Client: A phenylalanine on a strand of my target, the 50S ribosomal protein L7Ae from Acidaminococcus, offers its backbone to a binder. How does my nanobody meet it?

The target sequence: MKTDEQLYFALGLAQKAGKTASGDMAVSEALKKGMGCYAVLAEDAAPRTVEKVVALCKETHVPFTKRLTAARLGQALGKAPRAAVVLLDKNFMKMMI

The starting nanobody: QVQLVESGGGLVQAGDSLRLSCAASGRTSRIHLMAWFRQAPGKEREFVAAIILKTGFPYYADSVRGRFTISKDNAKNTVNLRMNSLKSEDTAIYYCAAMEDHDIDNLEKPEYMDYWGQGTQVTVSS

Predicted starting complex, target first:
């Protein structure tokens, strides 16, 4: 598995390429539309948020990891803290897994 | 229930290639990842390779990276392990496994696999 530092850097690159979705509505929409290929859930995300995103990932067969804090996920994307990030381009998966 | 059946094991010489196959049947919509593990005599079962079924994304143990290739055949619900440049330390029983949990943090750990095949012997002689 890639390290947390490698994952952090890869998320930043995917964001610069416009290949991430983050925030409650954007994550839910990306997963429901079948656009997600991988998801990163913050290790400190609220249980209700984790349950919702995991259910969507299971329903749509999107693999996920529970890594990085919400603050670190937000920082990687240049945004406020994020409970989850969905990857939209499978070409970035090799940098994240 | 999901049933996994391995095939393709055998006796080969060091440096040879061999292809293992794993056919999945039953409620295969429940699984999202298939993997290969191996167990040599007197050792614990160890991770070899995995594939995420939705994307075909492969993942390898360091000991086999560059020598082994995992792939899937969507038409047959079959996952293949192409093993090149075989060494005596590759001698083991090779097990196909599958996981329902979409959390991939533990994909290398046999205790997180939900389904197992019966195994196929690979023996590499020098």
């Amino acid at each position: 598995m890639k390290t947390d530092e490698q994952l952090y850097f890869a998320l930043g690159l995917a964001q610069k390429a416009g290949k991430t979705a983050s925030g409650d509505m954007a994550v839910s929409e990306a997963l429901k539309k079948g656009m997600g290929c991988y998801a990163v859930l913050a290790e400190d995300a609220a249980p209700r948020t984790v349950e919702k995103v995991v259910a969507l990932c299971k329903e749509t067969h999107v693999p996920f990891t529970k890594r990085l804090t919400a603050a670190r996920l937000g920082q990687a994307l240049g945004k406020a803290p994020r409970a989850a990030v969905v990857l939209l381009d499978k070409n970035f998966m090799k940098m994240m897994i | 229930q999901v049933q996994l059946v391995e095939s393709g094991g055998g006796l080969v010489q060091a440096g040879d290639s061999l292809r293992l196959s794993c056919a999945a049947s039953g409620r295969t919509s429940r699984i999202h990842l298939m993997a290969w593990f191996r167990q040599a005599p007197g050792k614990e079962r160890e991770f070899v390779a995995a594939i995420i079924l939705k994307t075909g994304f492969p993942y390898y143990a360091d000991s086999v990276r560059g020598r082994f290739t995992i792939s899937k055949d969507n038409a047959k619900n079959t996952v293949n392990l192409r093993m090149n440049s075989l060494k005596s330390e590759d001698t083991a029983i090779y097990y196909c496994a599958a996981m329902e949990d979409h959390d991939i943090d533990n994909l290398e750990k046999p205790e997180y696999m939900d389904y197992w095949g019966q195994g196929t012997q690979v023996t590499v002689s020098s």

Consultant: Every structure and outcome here is a computed prediction, with no experiment behind it. Numbering runs sequentially along each chain, without any antibody scheme.

That residue is target Phe64, and binder His102 and Ile104 in CDR3 pair with it through backbone hydrogen bonds. In CDR2, binder Ile52 rests on target Pro63, while binder Phe57 lies against target Met93, Lys94 and Ile97. Each candidate is compared with the parent sequence, meaning the best design so far.

Client: Which way does binding move with Thr55Arg in CDR2?

Consultant: Predicted binding deteriorates sharply. Binder Thr55 only grazes target Cys37, Lys90 and Met93. Arginine instead hydrogen bonds to the backbone of target Gly36 and Thr60, but the bonds from binder Lys54 to target Thr60 and binder His102 to target His61 disappear. The long side chain may make its bonds at its neighbours' expense.

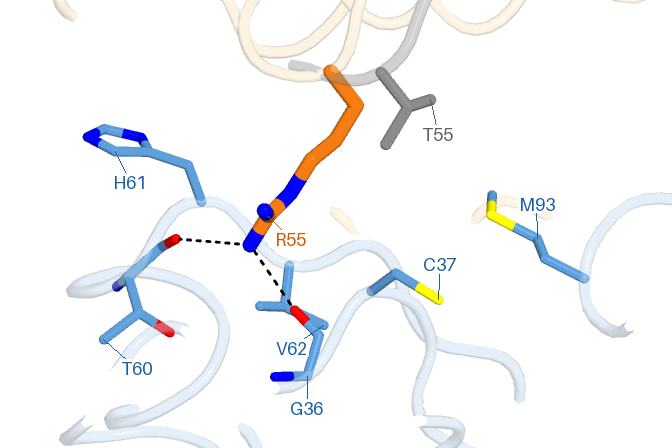
Thr55Arg, with the old side chain gray, the new one orange, and target residues including Gly36, Thr60 and His61 blue. In every panel, a dashed line is a polar contact in that particular model; the text counts only contacts that most of the models share.

Client: How does Tyr59Gly stack up against the parent sequence?

Consultant: Far behind it in predicted binding. This CDR2 tyrosine hydrogen bonds to the backbone of target Met1 and lies against Met1 and Ile97. Glycine has no side chain to do either job, and the candidate has no reliable modelled placement.

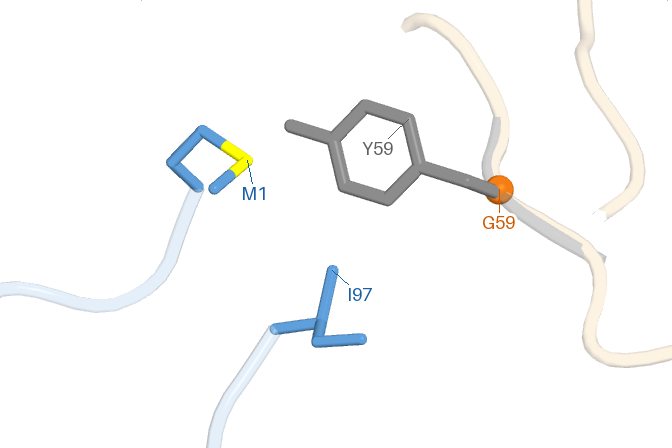
Tyr59Gly laid onto the earlier design's pose, with target Met1 and Ile97.

Client: What comes of Thr55Glu with Asp105Asn?

Consultant: Decline, predicted to be large. Binder Asp105 in CDR3 hydrogen bonds to target Thr65 and the backbone of Lys66. The edits remove its negative charge and add one at the lightly engaged position 55. The new arrangement is too uncertain to read, and neither edit can be blamed alone.

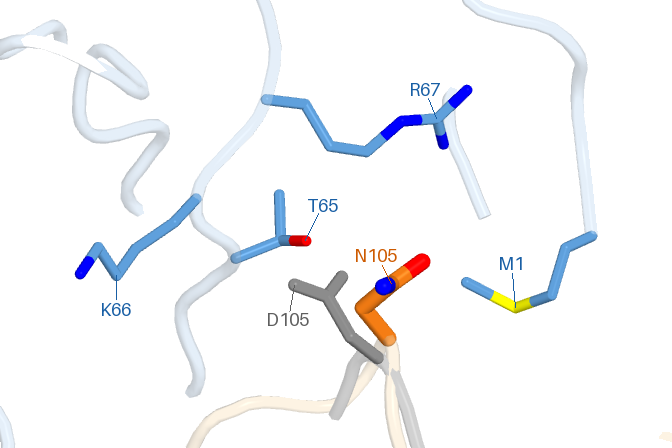
Asp105Asn with target Met1, Thr65, Lys66 and Arg67.

Client: What direction does binding take with Thr55Gln?

Consultant: It is predicted to improve, so this becomes the parent sequence. Where threonine hardly reaches the target, glutamine hydrogen bonds to the backbone of His61 and settles against Pro63, Lys90 and Met93. A neutral amide of moderate reach seems to fit here without the disruption arginine brings.

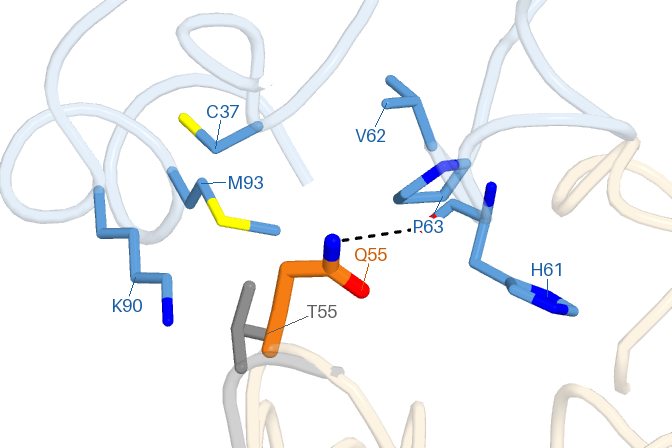
Thr55Gln with target His61, Pro63, Lys90 and Met93.

Client: Where does Gly56Glu stand against that parent sequence?

Consultant: Ahead in predicted binding, and it is carried forward. Neither residue at this CDR2 position keeps a contact with the target, though binder Ser29 gains a backbone hydrogen bond to target His61. Replacing a flexible glycine might steady the loop, but direct contacts don't explain the gain.

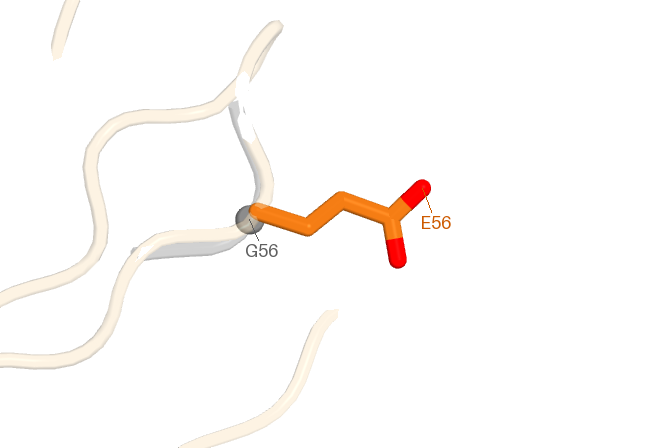
Gly56Glu, with no target residue close enough to be drawn.

Client: A verdict on the effect of Arg30Thr?

Consultant: None, as far as the prediction can tell, so Arg30 stays. This CDR1 arginine only brushes target His61, and threonine makes no lasting contact, so there is probably little to lose. Binder Gln55 also touches target Lys90, a contact that comes and goes between candidates.

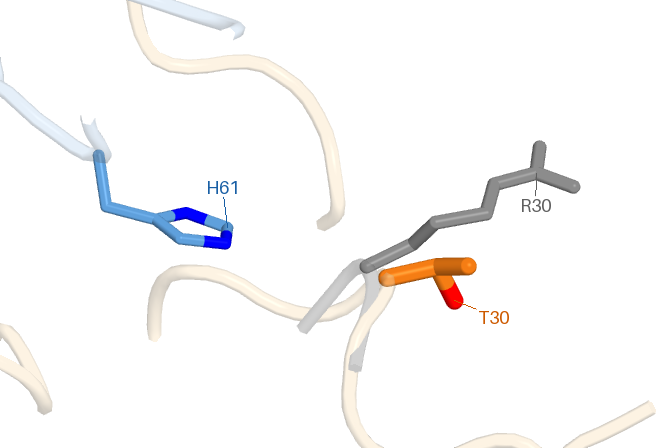
Arg30Thr with target His61.

Client: Does binding shift either way with Ile52Ser?

Consultant: It is expected to deteriorate greatly. Binder Ile52 covers the nonpolar ring of target Pro63, while the serine candidate cannot be placed with confidence. A small, polar side chain presumably fails to replace that hydrophobic contact.

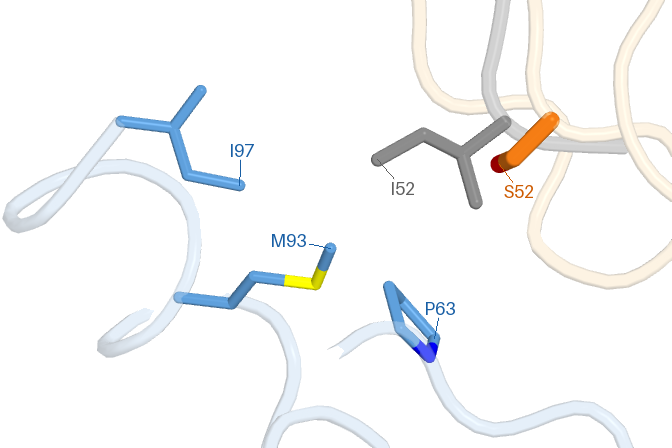
Ile52Ser with target Pro63, Met93 and Ile97.

Client: How does Ser29Asp compare with the parent sequence?

Consultant: Roughly level in modelled binding, and it is not kept. Both CDR1 residues make the same backbone hydrogen bond to target His61, which may be why the side chain matters little.

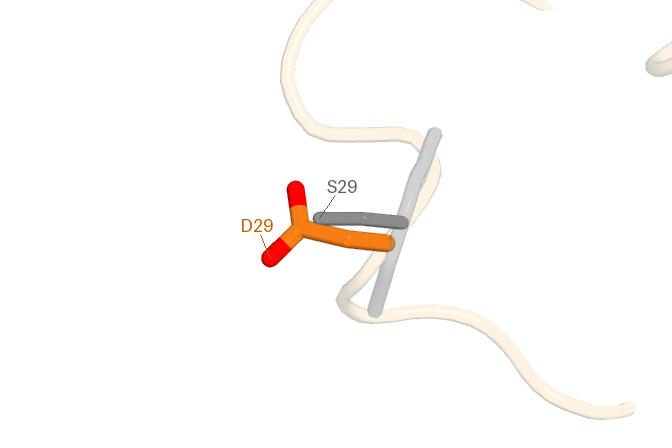
Ser29Asp, with no target residue near enough to show.

Client: What is your verdict on Asp105Ile?

Consultant: Decline, and a steep one in the prediction. Isoleucine's side chain cannot form the hydrogen bonds aspartate makes with target Thr65 and Lys66, and no dependable complex emerges. A branched hydrocarbon probably suits this polar spot poorly.

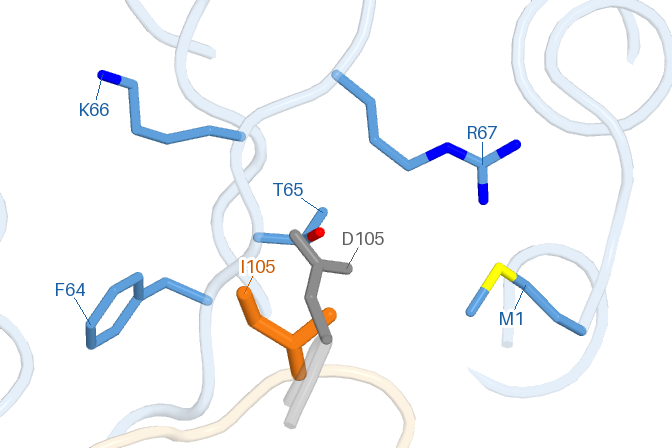
Asp105Ile with target Phe64, Thr65, Lys66 and Arg67.

Client: Which way does binding go with Lys54His and Leu107Met together?

Consultant: Computed binding improves, and both edits join the parent sequence. In CDR2, histidine keeps lysine's contact with target His61 but loses its hydrogen bond to the Thr60 backbone. In CDR3, methionine lightly touches target Met1 and Ile97, where leucine has no stable contact. Binder Ser29 and His102 also lose their hydrogen bonds to target His61. These contacts don't readily explain the gain, and neither edit can take sole credit.

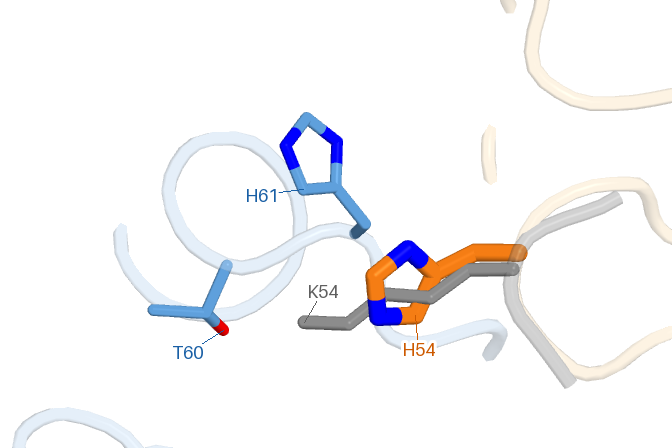
Lys54His with target Thr60 and His61.

Client: How does Asp103Thr with Ile104Thr measure up?

Consultant: Far behind the parent sequence in predicted binding. Binder position 103 leans on target Phe64 either way. Binder Ile104 nestles among target Met1, Tyr38 and Ile97. Threonine there loses Met1, though it keeps the backbone pairing and adds hydrogen bonds to Tyr38 and the Phe64 backbone. Polar bonds may be poor compensation for hydrophobic bulk, but the two edits are not separated.

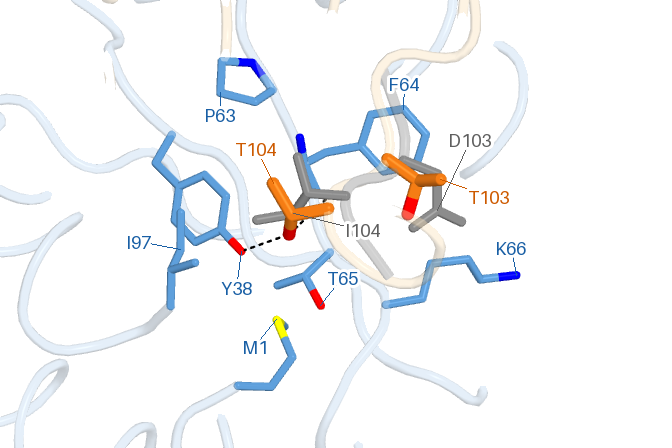
Ile104Thr and Asp103Thr with target Met1, Tyr38, Phe64 and Ile97.

Client: And the consequence of Asp105Ser?

Consultant: None of note is predicted, so Asp105 stays. Serine gives up the hydrogen bonds to target Thr65 and Lys66 and just skims Met1 and Thr65, while binder Ile104 gains contact with target Pro63. Those bonds therefore look dispensable, and isoleucine's trouble at position 105 more likely lies in its bulk or nonpolar character.

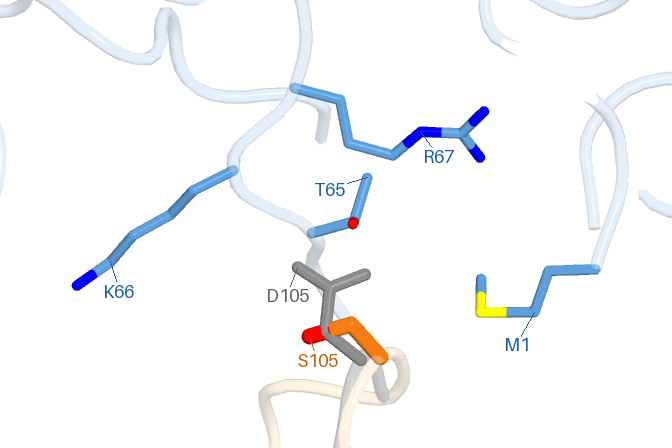
Asp105Ser with target Met1, Thr65, Lys66 and Arg67.

Client: In which direction does Tyr59Leu take binding?

Consultant: Downward, by prediction. Leucine still meets target Ile97 but loses both the packing and the hydrogen bond with Met1. Binder Met107 now presses on target Met1, apparently without making up the difference. As with glycine, tyrosine's long, hydroxyl-tipped side chain seems to be missed.

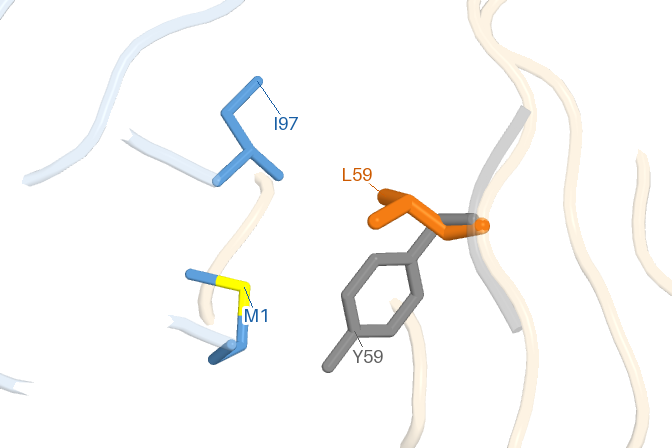
Tyr59Leu with target Met1 and Ile97.

Client: Where does Asp103Leu land relative to the parent sequence?

Consultant: About level in computed binding, so it is not adopted. Aspartate touches target Phe64, and leucine extends that to Thr65 and Lys66. The wider contact brings no clear benefit, suggesting that this position depends little on charge or extra packing.

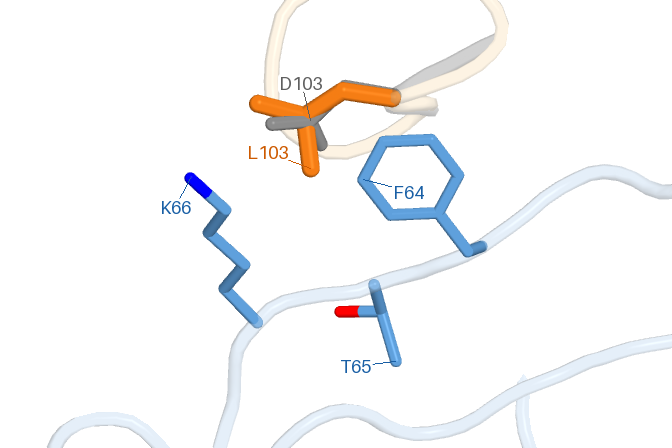
Asp103Leu with target Phe64, Thr65 and Lys66.

Client: What verdict describes Gln55Pro?

Consultant: Decline, in predicted binding. Proline keeps contact with target Pro63 and Met93 and adds Cys37, but loses the hydrogen bond to the His61 backbone. Binder His54 also comes away from target His61, while binder Met107 settles on target Met1. Proline cannot donate a hydrogen bond, and its rigid ring may also reshape CDR2.

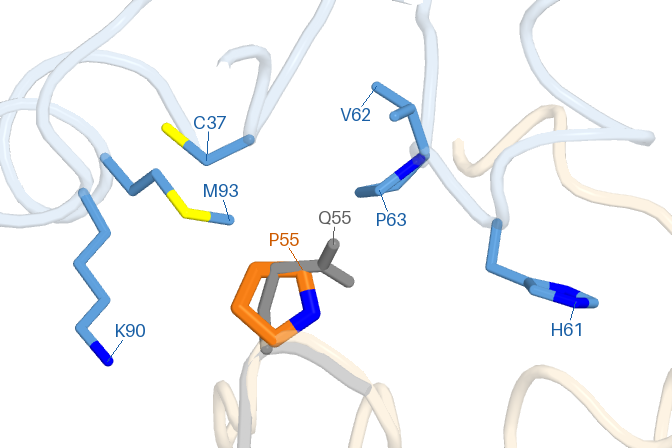
Gln55Pro with target Cys37, His61, Pro63 and Met93.

Client: How does binding move with Asp103Thr and Asp105Tyr?

Consultant: It is predicted to deteriorate severely. The two aspartates lie along target Phe64, Thr65 and Lys66, and their replacements yield no trustworthy arrangement. A bulky tyrosine at position 105 could share isoleucine's problem, though a contribution from Asp103Thr cannot be excluded.

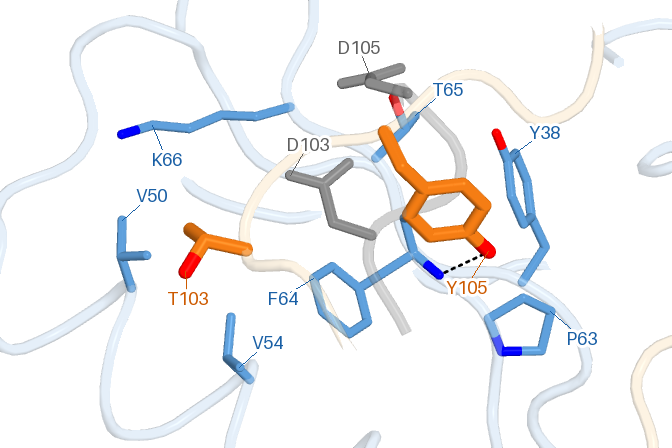
Asp105Tyr and Asp103Thr with target residues including Phe64, Thr65 and Lys66.

Client: Which design comes out best overall?

Consultant: The one carrying Lys54His, Thr55Gln, Gly56Glu and Leu107Met. It is predicted to bind far better than the start, and its interface is modelled with confidence.

Its sequence: QVQLVESGGGLVQAGDSLRLSCAASGRTSRIHLMAWFRQAPGKEREFVAAIILHQEFPYYADSVRGRFTISKDNAKNTVNLRMNSLKSEDTAIYYCAAMEDHDIDNMEKPEYMDYWGQGTQVTVSS

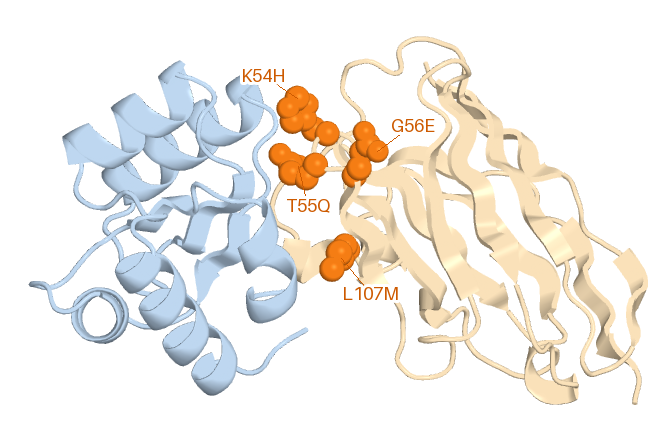
The whole final complex, with the target pale blue, the binder pale orange and the side chains that differ from the start as orange spheres.

Client: So what does this target want from a binder?

Consultant: The predictions favor a CDR3 whose His102 and Ile104 pair with the backbone of target Phe64, with hydrophobic cover alongside. That means binder Ile52 on target Pro63, binder Tyr59 on target Met1 and Ile97, and probably a nonpolar side chain at binder position 104 beside target Tyr38. Binder Phe57 on the target's Met93 helix and binder His32 on target Pro63 add contact, though no candidate tests them.

At binder position 55, they favor glutamine, which reaches the backbone of target His61 while lying against Pro63 and Met93. They also favor binder Glu56 and the pair His54 and Met107, for less clear reasons. Position 105 does best with a small polar residue, aspartate or serine, while positions 29, 30 and 103 tolerate the single edits tried.

They disfavor shrinking binder Ile52 or Tyr59, placing arginine or proline at position 55, and putting hydrophobic bulk at position 105. New hydrogen bonds that cost existing contacts also look like a poor trade on this surface.